The target was a polyketide cyclase/dehydrase from Pseudomonadota.

Target sequence: MLAFPVGCSRAKLAFRNPRLLRQQGKIMWTHEESIETSAAPARIWQLFADVQGWKKWNKGIDNIQIHGPFSDGTTFTMQPPGEDVFTTTLIDVRENQGFTDETIIDGTRVLVHHKIVPLASGGSKIIYSTEITGPAAADFGPMVTADFPDVLSALKNIAELS

Starting nanobody sequence, numbered sequentially like the target: EVQLVESGGGLVQPGRSLTLSCAASGFTIGNHPIGWYRQAPGKQRELVAAIGWGNDKYADSVKGRFTISRDNAKNSIYLQMNSLRPEDTALYYCALIAPIIGDPRGELKLYWGQGTQVTVSS

Predicted starting complex, target first:
Amino acid sequence: MLAFPVGCSRAKLAFRNPRLLRQQGKIMWTHEESIETSAAPARIWQLFADVQGWKKWNKGIDNIQIHGPFSDGTTFTMQPPGEDVFTTTLIDVRENQGFTDETIIDGTRVLVHHKIVPLASGGSKIIYSTEITGPAAADFGPMVTADFPDVLSALKNIAELS
Amino acid sequence: EVQLVESGGGLVQPGRSLTLSCAASGFTIGNHPIGWYRQAPGKQRELVAAIGWGNDKYADSVKGRFTISRDNAKNSIYLQMNSLRPEDTALYYCALIAPIIGDPRGELKLYWGQGTQVTVSS
Repeated sequence: MLAFPVGCSRAKLAFRNPRLLRQQGKIMWTHEESIETSAAPARIWQLFADVQGWKKWNKGIDNIQIHGPFSDGTTFTMQPPGEDVFTTTLIDVRENQGFTDETIIDGTRVLVHHKIVPLASGGSKIIYSTEITGPAAADFGPMVTADFPDVLSALKNIAELS
Repeated sequence: EVQLVESGGGLVQPGRSLTLSCAASGFTIGNHPIGWYRQAPGKQRELVAAIGWGNDKYADSVKGRFTISRDNAKNSIYLQMNSLRPEDTALYYCALIAPIIGDPRGELKLYWGQGTQVTVSS
């Protein structure tokens, strides 16, 4: 059992003590951004599960192709505007709750968690968070997460269209 | 061979301006994520400004003073640094995230330049 208490978010534990993660033989870099929307969780999920549609609101995508169902283990290839294609893998896909993708940068696993949290109002809190493990994580983490606020804002905008 | 070469650093007085350049060879920058990091003595390396993946990003400490730009015809990026302060003194690095050339796995790599020194003092 890891030293993390039950019910405590992994992101909070990582931010609380990065030194603890280093003592486990790893350096862990984490980052989190969130936005609230009036759109219901099912609406956010529809936008997440429509991978071909991501380019309509995420301007970091020119081309995208999923190579199977929207479920654990499926890969997709992405081409940001004017860039070469790279590969990402879906892990931990949970309908109406979120998904995680994995990208390899410089031999290091980069995880981006996309979580949908229902609000009492009937809307949603959308949370993008990143976990990067390895000695170079702090070097590239800020660059790979730089667009989260704008991507979240764009997702909110399209989700709220009537 | 991918190479990133920084230039334009130097010693300047507070309040003055400098322009840093980063020229890439062996790879076409295009719209790949690329940016400027800096490391002051005794401190961790930090992101200063970046272009790519749909967005420009600036560290809070440089917003309104620094401007990043890209010139794809010259395969280069630039950092315009205005109103320089002593706390901007650092070794400035160019960094690029790009797919490994010829790798069928589609994995990404982080490439670094050697750095250019900026010193702001009276």

All complexes were modelled, and the binding outcomes drawn from them were predictions rather than measurements.

## Mutant 1

The predicted interaction of the E107T + L108F mutant lost strength against the starting design, which served as the first template. In the template's CDR3, Glu107 lay against target Ile104, while Leu108 nestled among target Phe86, Thr103 and Ile105 and formed backbone hydrogen bonds with Ile104 and Asp106. The mutant could not be placed reliably, so crowding by the phenylalanine ring was only a possible cause.

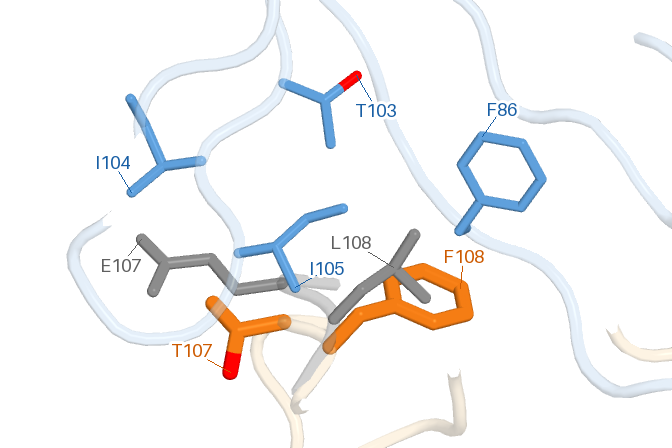
L108F and E107T beside target Phe86, Thr103, Ile104 and Ile105, with old side chains gray, new ones orange and target residues blue. Only one of the repeated predictions is pictured each time, with dashes for its possible hydrogen bonds; the text follows the consensus of the predictions, so the two can differ.

## Mutant 2

The binder received K57F + L108Y, and the predicted outcome was a decline. Lys57 in CDR2 had rested on target Ala146, and Leu108 of the binder again gave way to an aromatic residue. Either ring may have fitted poorly where a more flexible chain had sat, but no dependable complex emerged to show it.

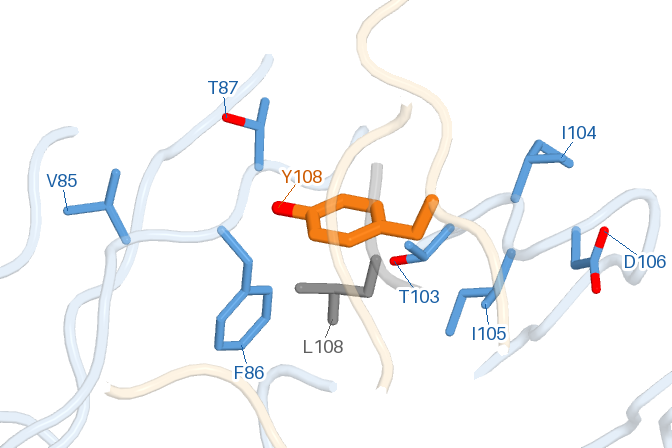
L108Y near target Phe86, Thr87 and Thr103 to Asp106.

## Mutant 3

With F27L + L108Y, predicted binding weakened. Phe27 in CDR1 had only grazed target Asp84, whereas Leu108 in CDR3 was closely engaged. The tyrosine shared with the previous mutant was therefore the likelier cause, although it was not tested alone and the new contacts were uncertain.

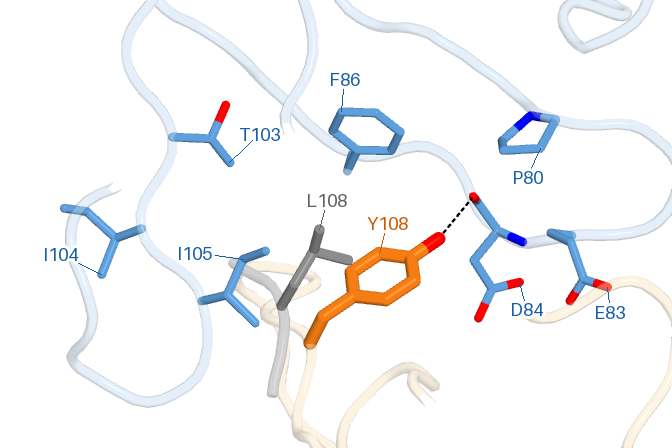
L108Y with target Asp84, Phe86, Thr103 and Ile105.

## Mutant 4

According to the prediction, the F27V + G35K mutant bound the target far worse than the template. Both CDR1 positions had made only glancing contact, Phe27 with target Asp84 and Gly35 with target Met143. The mutant's geometry was unresolved, but a long, charged lysine plausibly lacked room beside that nonpolar methionine.

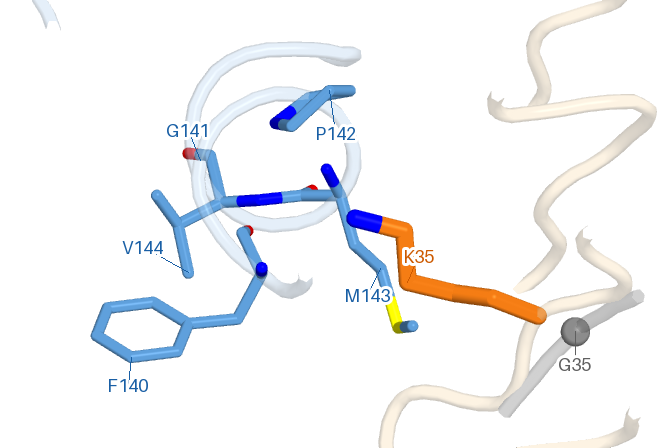
G35K overlaid on the template's pose, near target Phe140 to Val144.

## Mutant 5

Under N31V + I97W, the computed affinity moved sharply downward. Asn31 in CDR1 had touched target Pro81 and hydrogen-bonded to its backbone, and Ile97 in CDR3 had lain against target Ile105 and Met143. Valine lacked the hydrogen-bonding amide and tryptophan was perhaps too bulky, though no trustworthy structure supported either explanation.

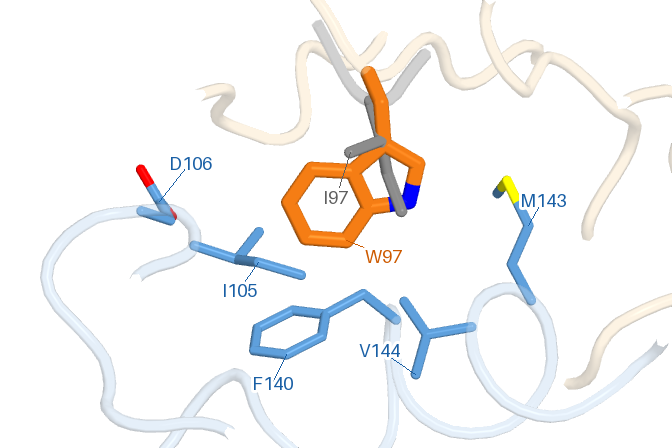
I97W overlaid on the template's pose, near target Ile105, Phe140 and Met143.

## Mutant 6

The CDR3 replacements G106I + L108F were predicted to weaken binding greatly. Binder Gly106 had paired its backbone with target Thr87, as Leu108 had with target Ile104 and Asp106. Enlarging both residues may have disturbed this pairing along the target's strands, and the mutant found no well-defined position.

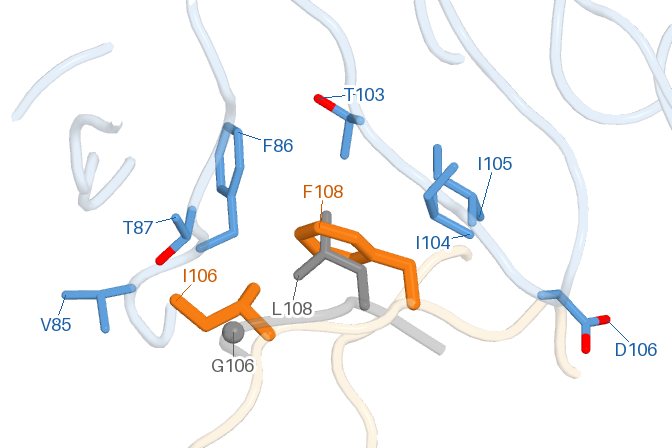
L108F and G106I near target Val85 to Thr87 and Thr103 to Asp106.

## Mutant 7

The modelled interaction of the R105L + L108I mutant lost much of the template's strength. Binder Arg105 had merely brushed target Thr87, which cast suspicion on position 108. Isoleucine branches closer to the backbone than leucine and may have fitted less well against target Phe86 and Ile105, but the model was too uncertain to tell.

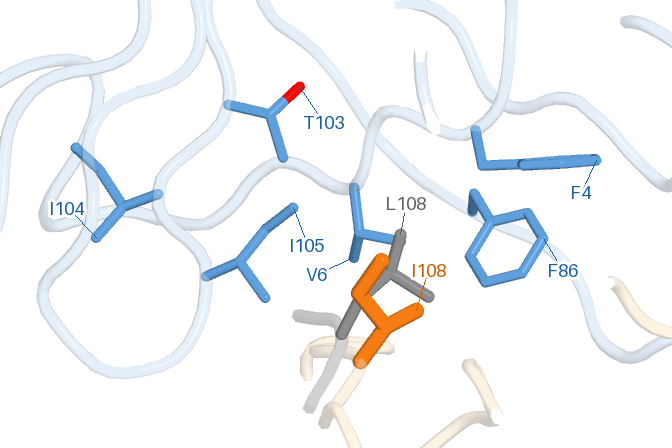
L108I beside target Phe86, Thr103, Ile104 and Ile105.

## Mutant 8

A single replacement, K109I, was made, and the result was a steep decline in predicted binding. Lys109 in CDR3 had formed a salt bridge with target Asp106, which isoleucine could not supply. Although the new contacts were undetermined, the result suggested that a branched hydrocarbon was a poor neighbour for this acidic residue.

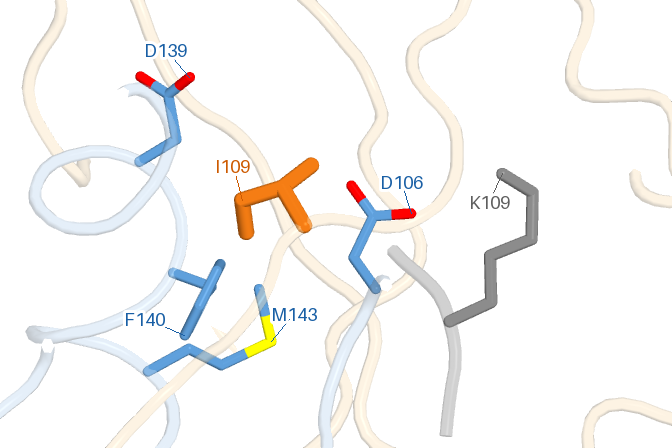
K109I overlaid on the template's pose, near target Asp106, Asp139 and Phe140.

## Mutant 9

With K109N + L110Y, computed binding weakened severely. The binder again lost the charge that had paired with target Asp106, and Leu110, which had leaned on target Phe140, became larger and more polar. Either change could have contributed, and no credible arrangement of the complex was obtained.

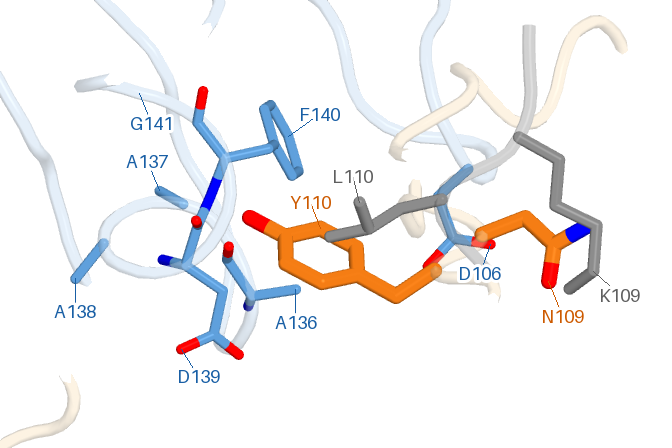
L110Y and K109N overlaid on the template's pose, near target Asp106, Asp139 and Phe140.

## Mutant 10

The K57L + K109D mutant was predicted to bind worse than the template. Leucine replaced the binder lysine that had touched target Ala146, and aspartate put a like charge where Lys109 had met target Asp106. Repulsion was plausible, though the complex was poorly defined. The loss was smaller than with neutral Ile109, a difference the contacts did not explain.

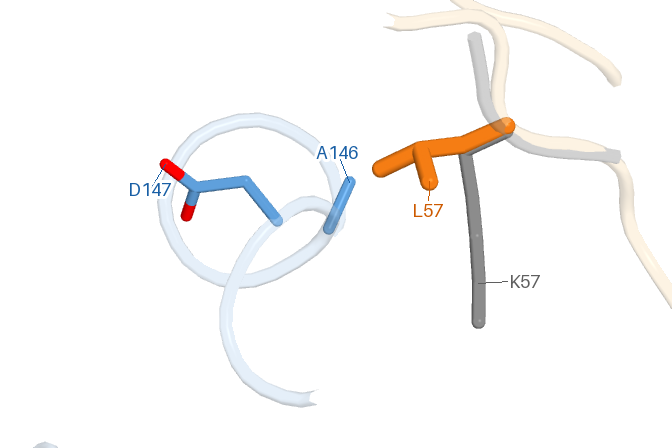
K57L overlaid on the template's pose, near target Ala146 and Asp147.

## Mutant 11

Under N55S, the predicted affinity moved upward, and this mutant became the template. Asn55 in CDR2 had contacted target Asp147 and Asp150, hydrogen-bonding to Asp150 and the backbone of Ala146. The shorter serine kept only the contact and hydrogen bond with Asp150.

Elsewhere, binder Ala95 reached target Met143 and binder Pro99 reached target Val85 and Phe86, while Asn31 and His32 in CDR1 lost their packing against target Pro81 and Glu83. The smaller side chain may thus have let the binder settle with CDR3 closer to nonpolar surface.

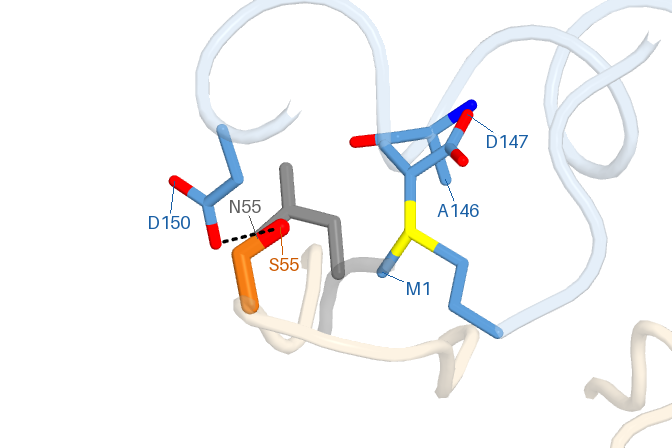
N55S near target Ala146, Asp147 and Asp150, with the earlier binder overlaid on the new pose.

## Mutant 12

In CDR3, I97W + L108F greatly weakened modelled binding relative to the new template. Binder Ile97 and Leu108 had both contacted target Ile105, and two aromatic rings may have overfilled the space around it. The mutant had no reliable placement, but the outcome agreed with every earlier pair containing either replacement.

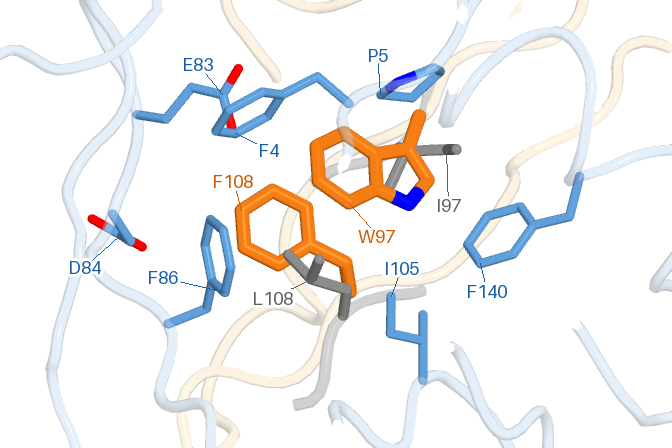
L108F and I97W with target Phe86, Ile105 and Phe140.

## Mutant 13

The computed interaction of the G106T mutant lost strength against the template. Threonine kept glycine's backbone bond to target Thr87, added further hydrogen bonds to that residue and touched target Phe86. Binder Asn31 and His32 also gained contacts with target Glu83. However, binder Pro99 came away from target Val85 and Phe86, suggesting that the added bonds did not compensate for a disturbed CDR3 fit.

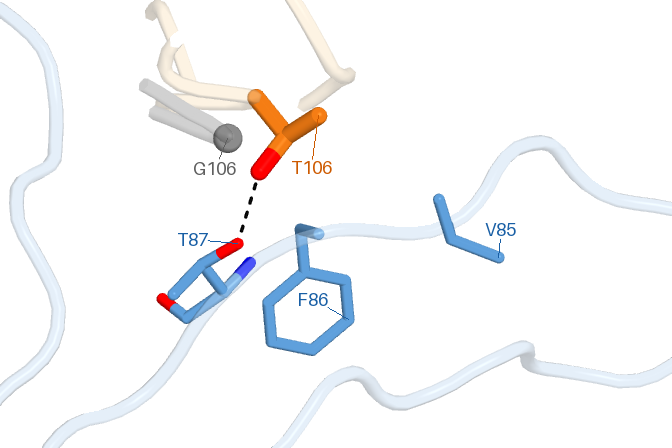
G106T beside target Val85, Phe86 and Thr87.

## Mutant 14

The replacements E107D + L110P were introduced, and predicted binding declined steeply. Binder Glu107 had rested on target Ile104, while binder Leu110 had contacted target Asp139 and Phe140 and hydrogen-bonded through its backbone to Asp106. Proline restricts the backbone and lacks an amide hydrogen, and aspartate has less reach than glutamate. Without a dependable structure, both remained possible causes.

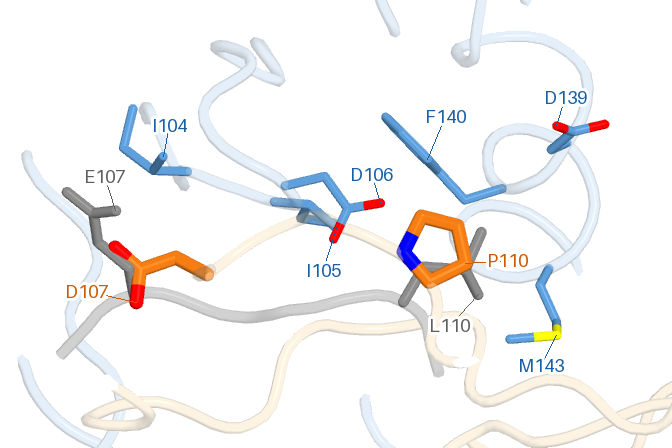
L110P and E107D overlaid on the template's pose, near target Ile104, Asp106, Asp139 and Phe140.

## Mutant 15

With G106L, modelled binding weakened. Leucine preserved the backbone bond to target Thr87 and lay against Val85 and Phe86, while binder Asn31 and Trp53 gained contact with target Pro81 and Pro80, respectively. As with threonine, binder Pro99 lost its hold on target Val85 and Phe86, so a side chain at position 106 appeared to compete for that surface.

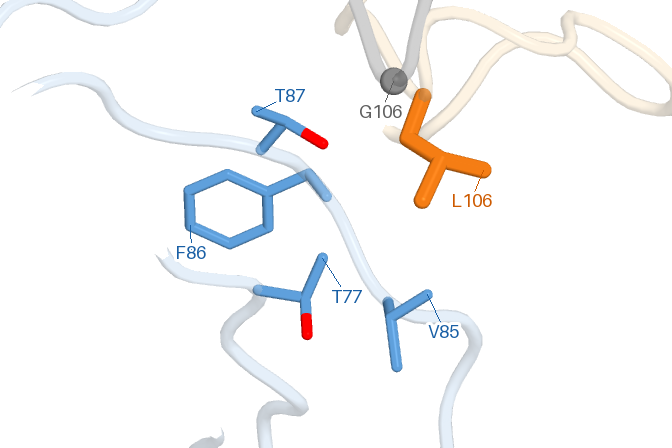
G106L beside target Thr77, Val85, Phe86 and Thr87.

## Mutant 16

According to the prediction, the G106I mutant bound far worse than the template. The complex was too uncertain to show whether the backbone bond to target Thr87 survived. Since threonine, leucine and isoleucine all fell short, this binder position probably relied on glycine's small size or backbone freedom.

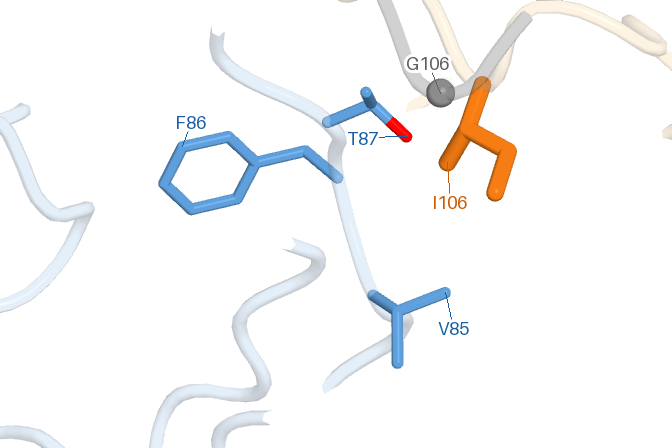
G106I beside target Val85, Phe86 and Thr87.

## Mutant 17

Under I34M + G52K, the expected affinity moved sharply upward, and both replacements entered the template. Gly52 in CDR2 had made no steady contact, whereas lysine lay against target Asp147, formed a salt bridge with it and hydrogen-bonded to the backbone of Val144. Met34 in CDR1, like the isoleucine before it, only skimmed target Met143.

Binder Ile97 also gained contact with target Phe140, and binder Pro99 lost contact with target Val85. A positive charge reaching acidic surface was the likeliest source of the gain, although neither replacement was tested alone.

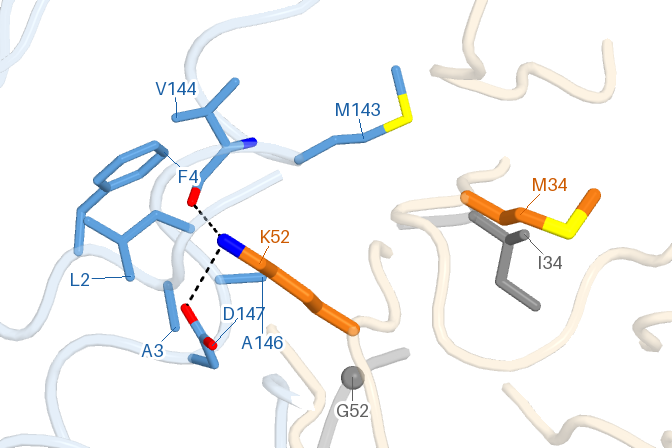
G52K and I34M near target Met143, Val144, Ala146 and Asp147.

## Mutant 18

The CDR2 and CDR3 replacements W53A + I101R strengthened predicted binding and were retained. Binder Trp53, which in this template lay against target Lys59 and Gly60, became an alanine that scarcely reached them. Binder Ile101 had only grazed target Asp84, but arginine pressed against it and formed a salt bridge. The new charge pair may have outweighed the lost aromatic contact, or removing the ring may itself have helped.

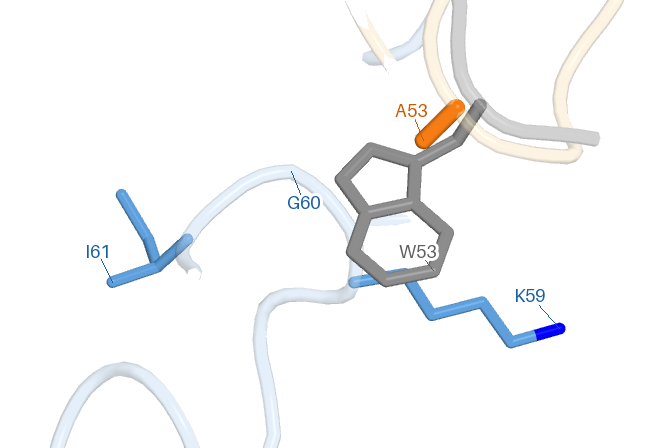
W53A beside target Lys59, Gly60 and Ile61.

## The resulting design and the target's preferences

The best design carried I34M + G52K + W53A + N55S + I101R and was predicted to bind far better than the starting nanobody, with a confidently modelled interface.

Final sequence: EVQLVESGGGLVQPGRSLTLSCAASGFTIGNHPMGWYRQAPGKQRELVAAIKAGSDKYADSVKGRFTISRDNAKNSIYLQMNSLRPEDTALYYCALIAPIRGDPRGELKLYWGQGTQVTVSS

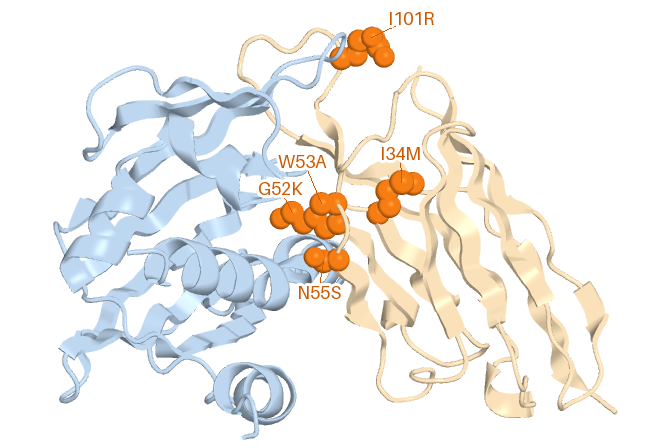
The final complex, with the target pale blue, the binder pale orange and the side chains that differ from the start as orange spheres.

The predictions favored a binder that covered the target's nonpolar surface with moderately sized aliphatic side chains: Ile97 against target Ile105 and Met143, Leu108 against Phe86, Thr103 and Ile105, and Leu110 against Phe140. Binder Pro33, Tyr37 and Ala95 also gathered around target Met143, and Pro99 rested on target Phe86. Backbone hydrogen bonds from binder Gly106, Leu108 and Leu110 aligned CDR3 with the target.

Around this core, the favored designs met the target's aspartates with basic or small polar residues: Arg45 at target Asp139, Lys52 at Asp147, Arg101 at Asp84 and Ser55 at Asp150. Binder Lys109 was also best kept, although its initial salt bridge was not among the final contacts.

The predictions disfavored each side chain tried in place of binder Gly106, even those that added contacts. On the less direct evidence of paired replacements, they also argued against aromatic residues at 97 and 108, isoleucine at 108, tyrosine or proline at 110, and lysine at 35.